User: The target is a bacterial HMA domain-containing protein: MIKTNFKITNLDCEACIKLSTMALKKLPSVQTVKINLESGATEVESNQELEWEDIKTALVEVDKIAEK
The starting binder is a nanobody: QVQLQESGGGLVQAGGSLRLSCAASGTIFEFIFDGWYRQAPGKERELVAGIFLHDDTDYADSVKSRFTISRDNAKNTVYLQMNSLKPEDTAVYYCAAMEESEPDQMYWGQGTQVTVSS

Modelled complex:
Amino acid sequence: MIKTNFKITNLDCEACIKLSTMALKKLPSVQTVKINLESGATEVESNQELEWEDIKTALVEVDKIAEK
Amino acid sequence: QVQLQESGGGLVQAGGSLRLSCAASGTIFEFIFDGWYRQAPGKERELVAGIFLHDDTDYADSVKSRFTISRDNAKNTVYLQMNSLKPEDTAVYYCAAMEESEPDQMYWGQGTQVTVSS
């Protein structure tokens, strides 16, 4: 199980968390997603290493910006 | 393919109200999310109000208690009731809808201008 940590910079409501979680769960081998609303701190657990560009692209689809 | 069309925008004085509509057409299964976004000049687009399955609604703090999102499934239409409008609510408002698919697909409307004068 691989953990990938990053920050989502424009979270401001619970809907943003739900949409971001849905988008990240569609990435290959993702098992769990944890997002902190106040900080934007995000942890994704997956069976395979995730590509950073794929994470960014998934979140752009739901109008979110990720930073390492 | 799904198409979204906003209506109801326009010019209104501060303290006024507007009701935005977003009609969906095309091949539609059930949307898992409907939302209203807005973008003011020089700012990032922000989610204003959203409604998920089972009428689970969320609002941005800046519009909470003033705006209400609702959905009429028989008409495939989502509404945003905007009350007590302020000049800072001036923006282009976009509706968006997500259809569960592989991968999930977000659809966007063209946008409707809302201008609130003081």
């Amino acid at each position: 199980m691989i953990k990938t940590n990053f920050k989502i910079t424009n979270l401001d409501c619970e809907a943003c968390i739900k949409l971001s979680t849905m988008a990240l769960k569609k990435l290959p081998s993702v098992q769990t997603v944890k997002i902190n609303l106040e900080s934007g701190a995000t942890e994704v657990e997956s069976n395979q290493e995730l590509e950073w560009e794929d994470i960014k692209t998934a979140l752009v689809e739901v109008d979110k910006i990720a930073e390492k | 393919q799904v198409q979204l069309q906003e209506s109801g925008g326009g010019l209104v004085q501060a303290g006024g109200s507007l009701r935005l509509s977003c009609a969906a057409s095309g091949t539609i299964f059930e949307f898992i999310f409907d939302g209203w976004y807005r973008q003011a000049p020089g700012k990032e687009r922000e989610l204003v109000a959203g409604i998920f399955l089972h009428d689970d609604t969320d609002y941005a703090d800046s519009v909470k208690s003033r705006f209400t999102i609702s959905r009429d499934n028989a008409k495939n239409t989502v509404y945003l009731q905007m009350n007590s409008l302020k000049p800072e609510d001036t923006a282009v408002y976009y509706c968006a809808a997500m259809e569960e698919s592989e991968p999930d697909q977000m659809y966007w409307g063209q946008g409707t201008q809302v201008t609130v004068s003081s």
Where do they meet?

Model: The site spans the target's helical residues E14, A15, C16, K18, L19, M22, A23, K26, E61 and V62, and its loop residues N10, D12, C13, D63 and I65. Numbering is sequential along each chain, with no antibody scheme. All structures and outcomes here are computed predictions, and none is measured.

Each candidate is compared with the parent, the best design so far. From here on, residues belong to the binder unless identified as the target's.

User: What does D104V do in CDR3?

Model: It ranks better and becomes the parent. D104 forms a salt bridge with target K26, whereas valine rests against target A23, K26 and E61. E100 takes over the bridge, and M106 gains contact and a backbone hydrogen bond with target E61. Valine probably adds nonpolar contact without sacrificing the charge pairing.

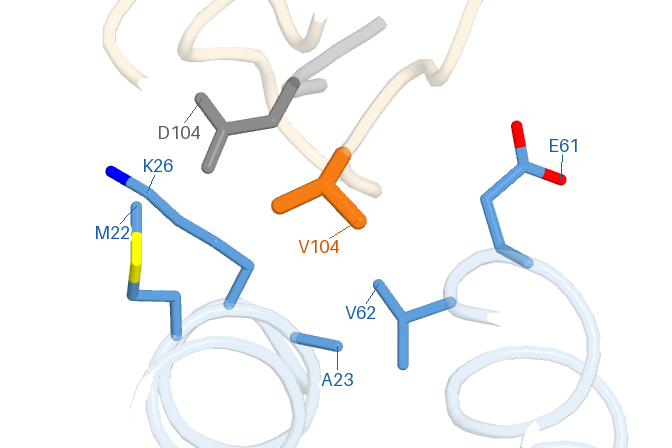
D104V is shown near target A23, K26 and E61, with the old side chain gray, the new one orange and target residues blue. In every panel, a dashed line is a polar contact in that particular model; the text follows the consensus of the predictions, so the two can differ.

User: What about F52N in CDR2 with E100F in CDR3?

Model: The pair ranks far worse, with no reliable pose predicted. In the parent, F52 covers target A15, K18, L19 and M22, while E100 pairs with target K26. Losing either the ring or the charge could be responsible.

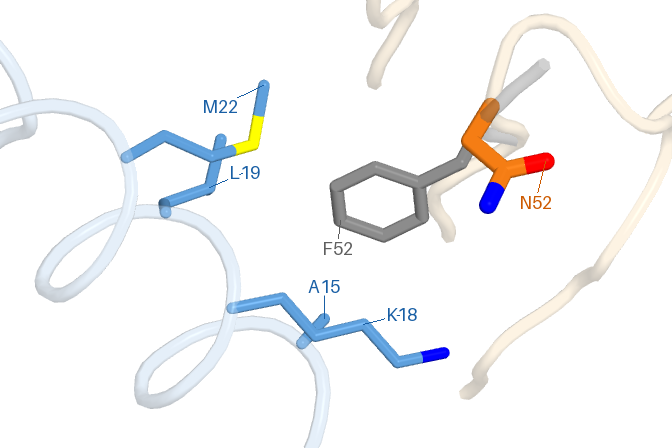
F52N is overlaid on the parent's pose beside target A15, K18, L19 and M22.

User: How do M98L and Q105R fare in CDR3?

Model: They rank better, and both carry forward. M98 lies against target L19, while leucine only grazes target L19 and V62. Arginine, like glutamine, just brushes target E61. Its charge may suit that acidic neighbor, but the contacts do not explain the gain.

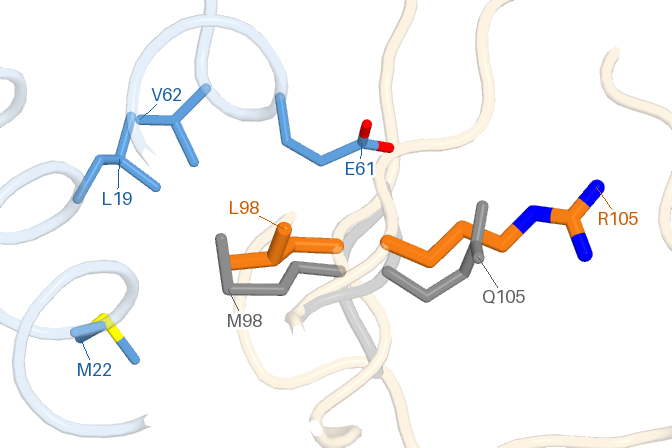
M98L and Q105R appear with target L19, E61 and V62.

User: And F52V with E100R?

Model: This candidate ranks far worse and has no dependable placement. Valine offers much less surface than F52 to the patch around target L19, and arginine puts a positive charge where E100 pairs with target K26. Both are plausible costs.

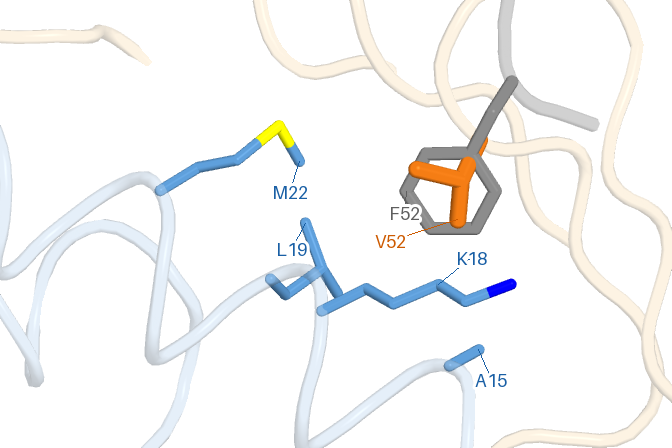
F52V is drawn with target A15, K18, L19 and M22.

User: What comes of D58W in CDR2 and S101Y in CDR3?

Model: The ranking is about level, so the parent stays. D58 touches target A15 and bridges to target K18. Tryptophan instead lies along target C13, E14 and A15 and hydrogen-bonds to target E14, perhaps offsetting the lost bridge. Either residue at 101 only skims target K26.

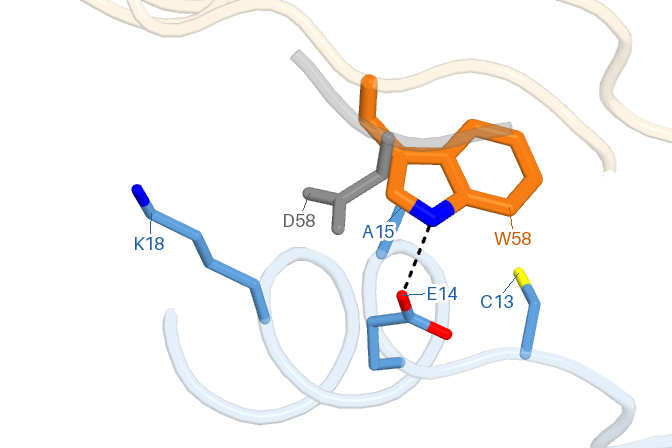
D58W is shown beside target C13, E14, A15 and K18.

User: Suppose F33L in CDR1 is combined with D58H?

Model: That ranks far worse, and the pose becomes uncertain. Leucine replaces a ring that sits against target L19, and histidine removes the acid paired with target K18. Their effects cannot be separated here.

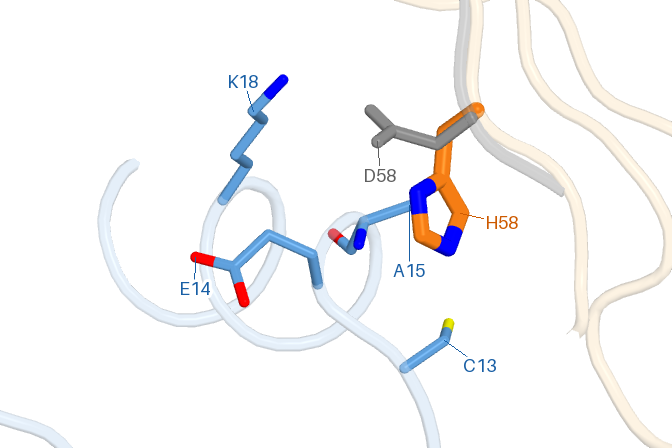
D58H is superimposed on the parent's pose near target A15 and K18.

User: What does F52L do alone?

Model: It ranks far worse. Of the patch F52 covers, leucine reaches only target K18. D58 also loses its bridge to that lysine, though it gains a hydrogen bond to the backbone of target A15. Being hydrophobic seems insufficient at 52, where a broad ring may be needed.

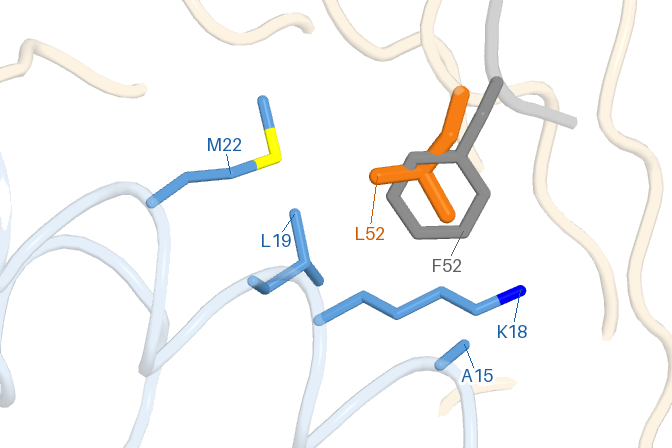
F52L appears against target A15, K18, L19 and M22.

User: How about F52D with E100W?

Model: Together they rank far worse, without a trustworthy pose. Aspartate might in principle pair with target K18, but it replaces F52's cover over a largely nonpolar patch. Tryptophan also cannot keep E100's bridge to target K26.

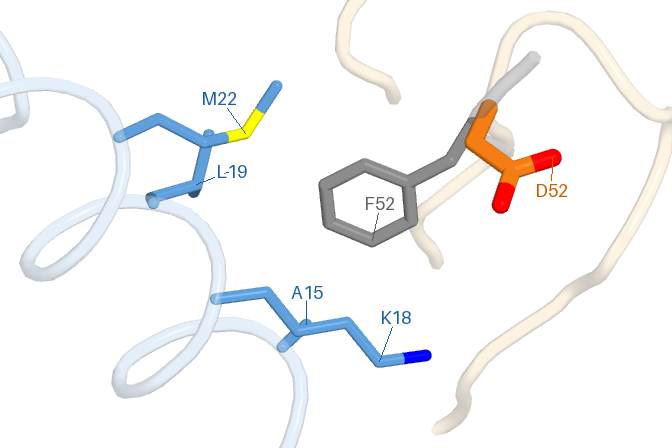
F52D is laid onto the parent's pose by target A15, K18, L19 and M22.

User: What happens with D58S and L98Y?

Model: The result ranks far worse, and no convincing complex emerges. Serine gives up D58's charge pairing with target K18. Tyrosine may crowd the spot where L98 lightly touches target L19 and V62, although neither change is isolated.

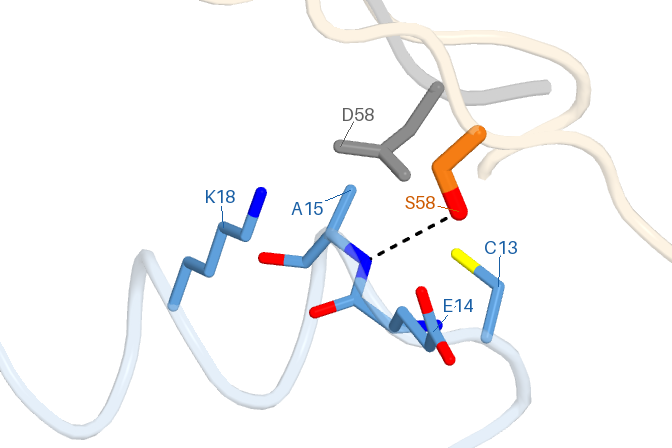
D58S is drawn near target C13, E14, A15 and K18.

User: And F52S with D56N, both in CDR2?

Model: These rank far worse, leaving the placement unresolved. The parent's ring at 52 and its acid at 56 both engage target K18, and both are removed. Losing the ring may suffice, given the result for F52L.

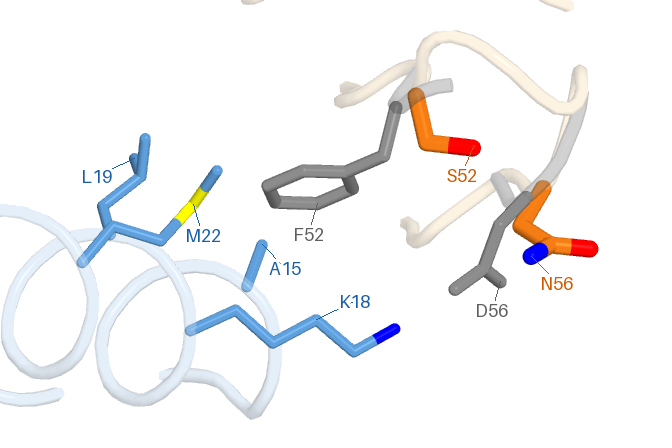
F52S and D56N are overlaid on the parent's pose near target K18, L19 and M22.

User: What if I32F in CDR1 accompanies L98Y?

Model: The candidate ranks far worse, with no firm pose. In the parent, I32 meets target M22, and L98 grazes target L19 and V62. Added bulk at either could interfere. L98Y has now appeared in two such candidates, which suggests a poor fit without proving it.

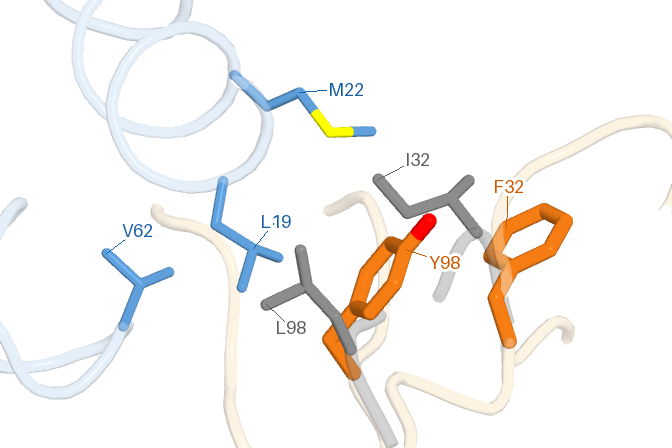
L98Y and I32F are placed on the parent's pose beside target L19, M22 and V62.

User: What about R105K?

Model: It ranks about the same and is not kept. Lysine preserves arginine's positive charge and faint contact with target E61, while L98 settles against target V62. Either base seems adequate in this parent.

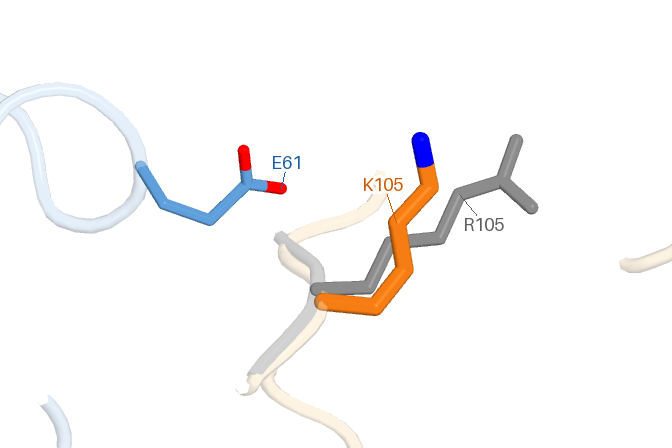
R105K is shown with target E61.

User: How does F52W compare?

Model: The ranking hardly moves, so F52 stays. Tryptophan contacts target K18 and L19 but misses target A15 and M22, and D56 loses its bridge to target K18. A large aromatic face apparently serves where leucine does not.

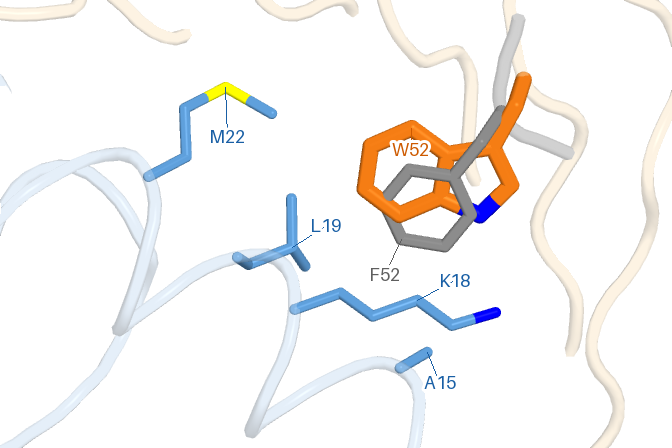
F52W appears beside target A15, K18, L19 and M22.

User: And F52W together with M106L in CDR3?

Model: This ranks better, and both changes enter the parent. Tryptophan now spans target A15, K18, L19 and M22, as phenylalanine does. L106 keeps methionine's contact with target V62 and a backbone hydrogen bond to target E61, though it no longer packs against that glutamate.

Elsewhere, F33 reaches target A15, D58 reaches target E14, and framework L47 gains a backbone hydrogen bond to target D12. The bridges from D56 and E100 disappear. Since F52W alone is neutral, M106L likely helps, by itself or in concert with tryptophan.

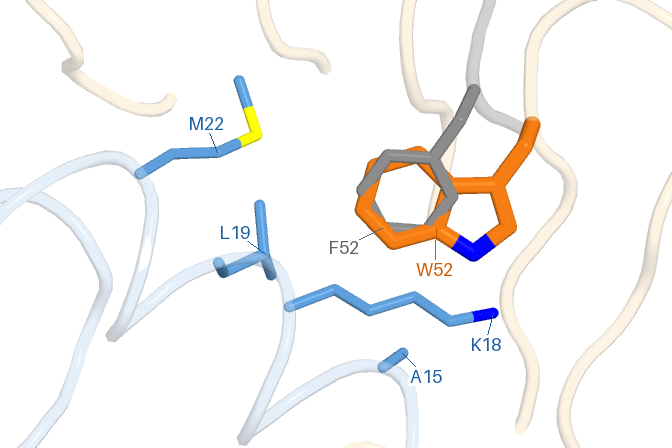
F52W is drawn with target A15, K18, L19 and M22.

User: What does D58K do?

Model: It ranks far worse, and the predicted pose is unreliable. D58 lies against target E14 and A15 and pairs with target K18. Reversing its charge probably turns that attraction into repulsion.

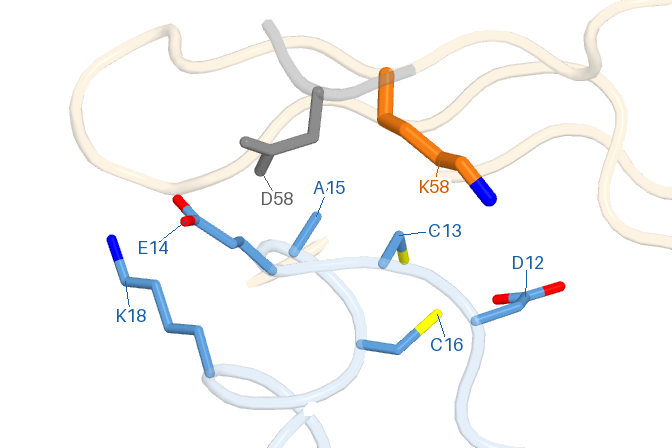
D58K is shown near target E14, A15 and K18.

User: How do F31I and I32A fare in CDR1?

Model: They rank better and are both kept. Position 31 has no lasting target contact before or after, and alanine drops I32's faint touch on target M22. The contacts offer no explanation, though smaller side chains might let the loop settle differently.

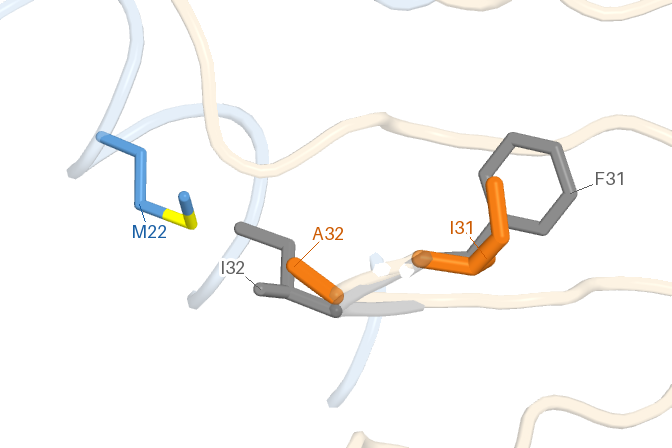
I32A and F31I appear with target M22.

User: What about W52Y with R105K?

Model: That combination ranks far worse. Tyrosine keeps target A15 and K18 but loses tryptophan's contact with target L19 and M22. R105 now bridges to target E61, which lysine only touches. E102's bridge to target K26 and V104's contact with target M22 also vanish. Tyrosine's reduced coverage is a suspect, but R105K may matter more in this parent than earlier.

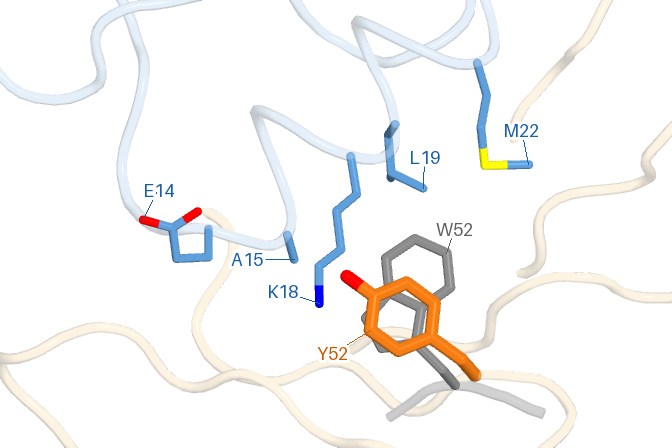
W52Y is drawn beside target A15, K18, L19 and M22.

User: And Y59F in CDR2?

Model: It ranks roughly even, leaving the parent in place. Both rings only brush target C13, so the hydroxyl seems to contribute little.

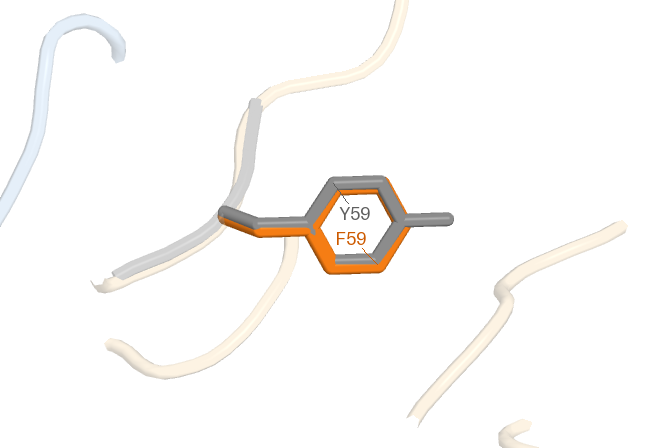
Y59F is shown with no target residue close enough to draw.

User: What does L98I do?

Model: The change ranks far worse. Leucine now rests against target M22, whereas isoleucine contacts target L19 and V62. W52 loses target M22, R105 loses its packing against target E61, and E100 replaces E102 as the partner of target K26. Branching nearer the backbone may shift how CDR3 sits.

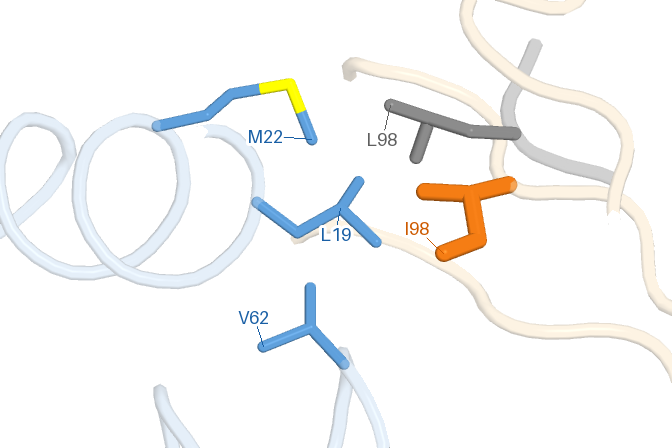
L98I appears with target L19, M22 and V62.

User: Which design is best overall?

Model: The one carrying F31I, I32A, F52W, M98L, D104V, Q105R and M106L ranks far better than the start and has a confidently predicted interface.
Its sequence is: QVQLQESGGGLVQAGGSLRLSCAASGTIFEIAFDGWYRQAPGKERELVAGIWLHDDTDYADSVKSRFTISRDNAKNTVYLQMNSLKPEDTAVYYCAALEESEPVRLYWGQGTQVTVSS

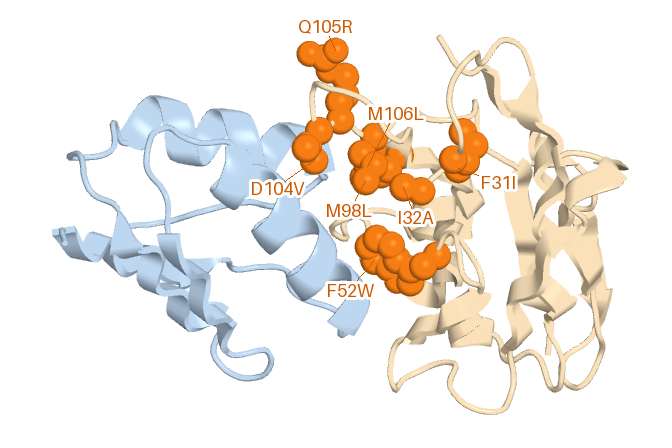
The whole final complex shows the target pale blue, the binder pale orange and the changed side chains as orange spheres.

User: What does this target want from a binder?

Model: The predictions favor nonpolar cover over target A15, L19, M22 and A23. Position 52 suits tryptophan or phenylalanine, with F33 sharing that patch. Leucine at 98 and valine at 104 meet target M22, while leucine at 106 lies against target V62 and joins target E61 backbone to backbone.

Around that core, the favored design matches charges: D58 with target K18, E102 with target K26, R105 with target E61, and R45 with target D63. The framework adds L47 against target C13, A15 and C16, and Y37 and W108 against target D63. Smaller side chains at 31 and 32 are favored as a pair.

The predictions argue against leucine at 52, lysine at 58 and isoleucine at 98. Small or polar residues at 52, and tyrosine at 52 or 98, also look unfavorable, though they appear only alongside other changes.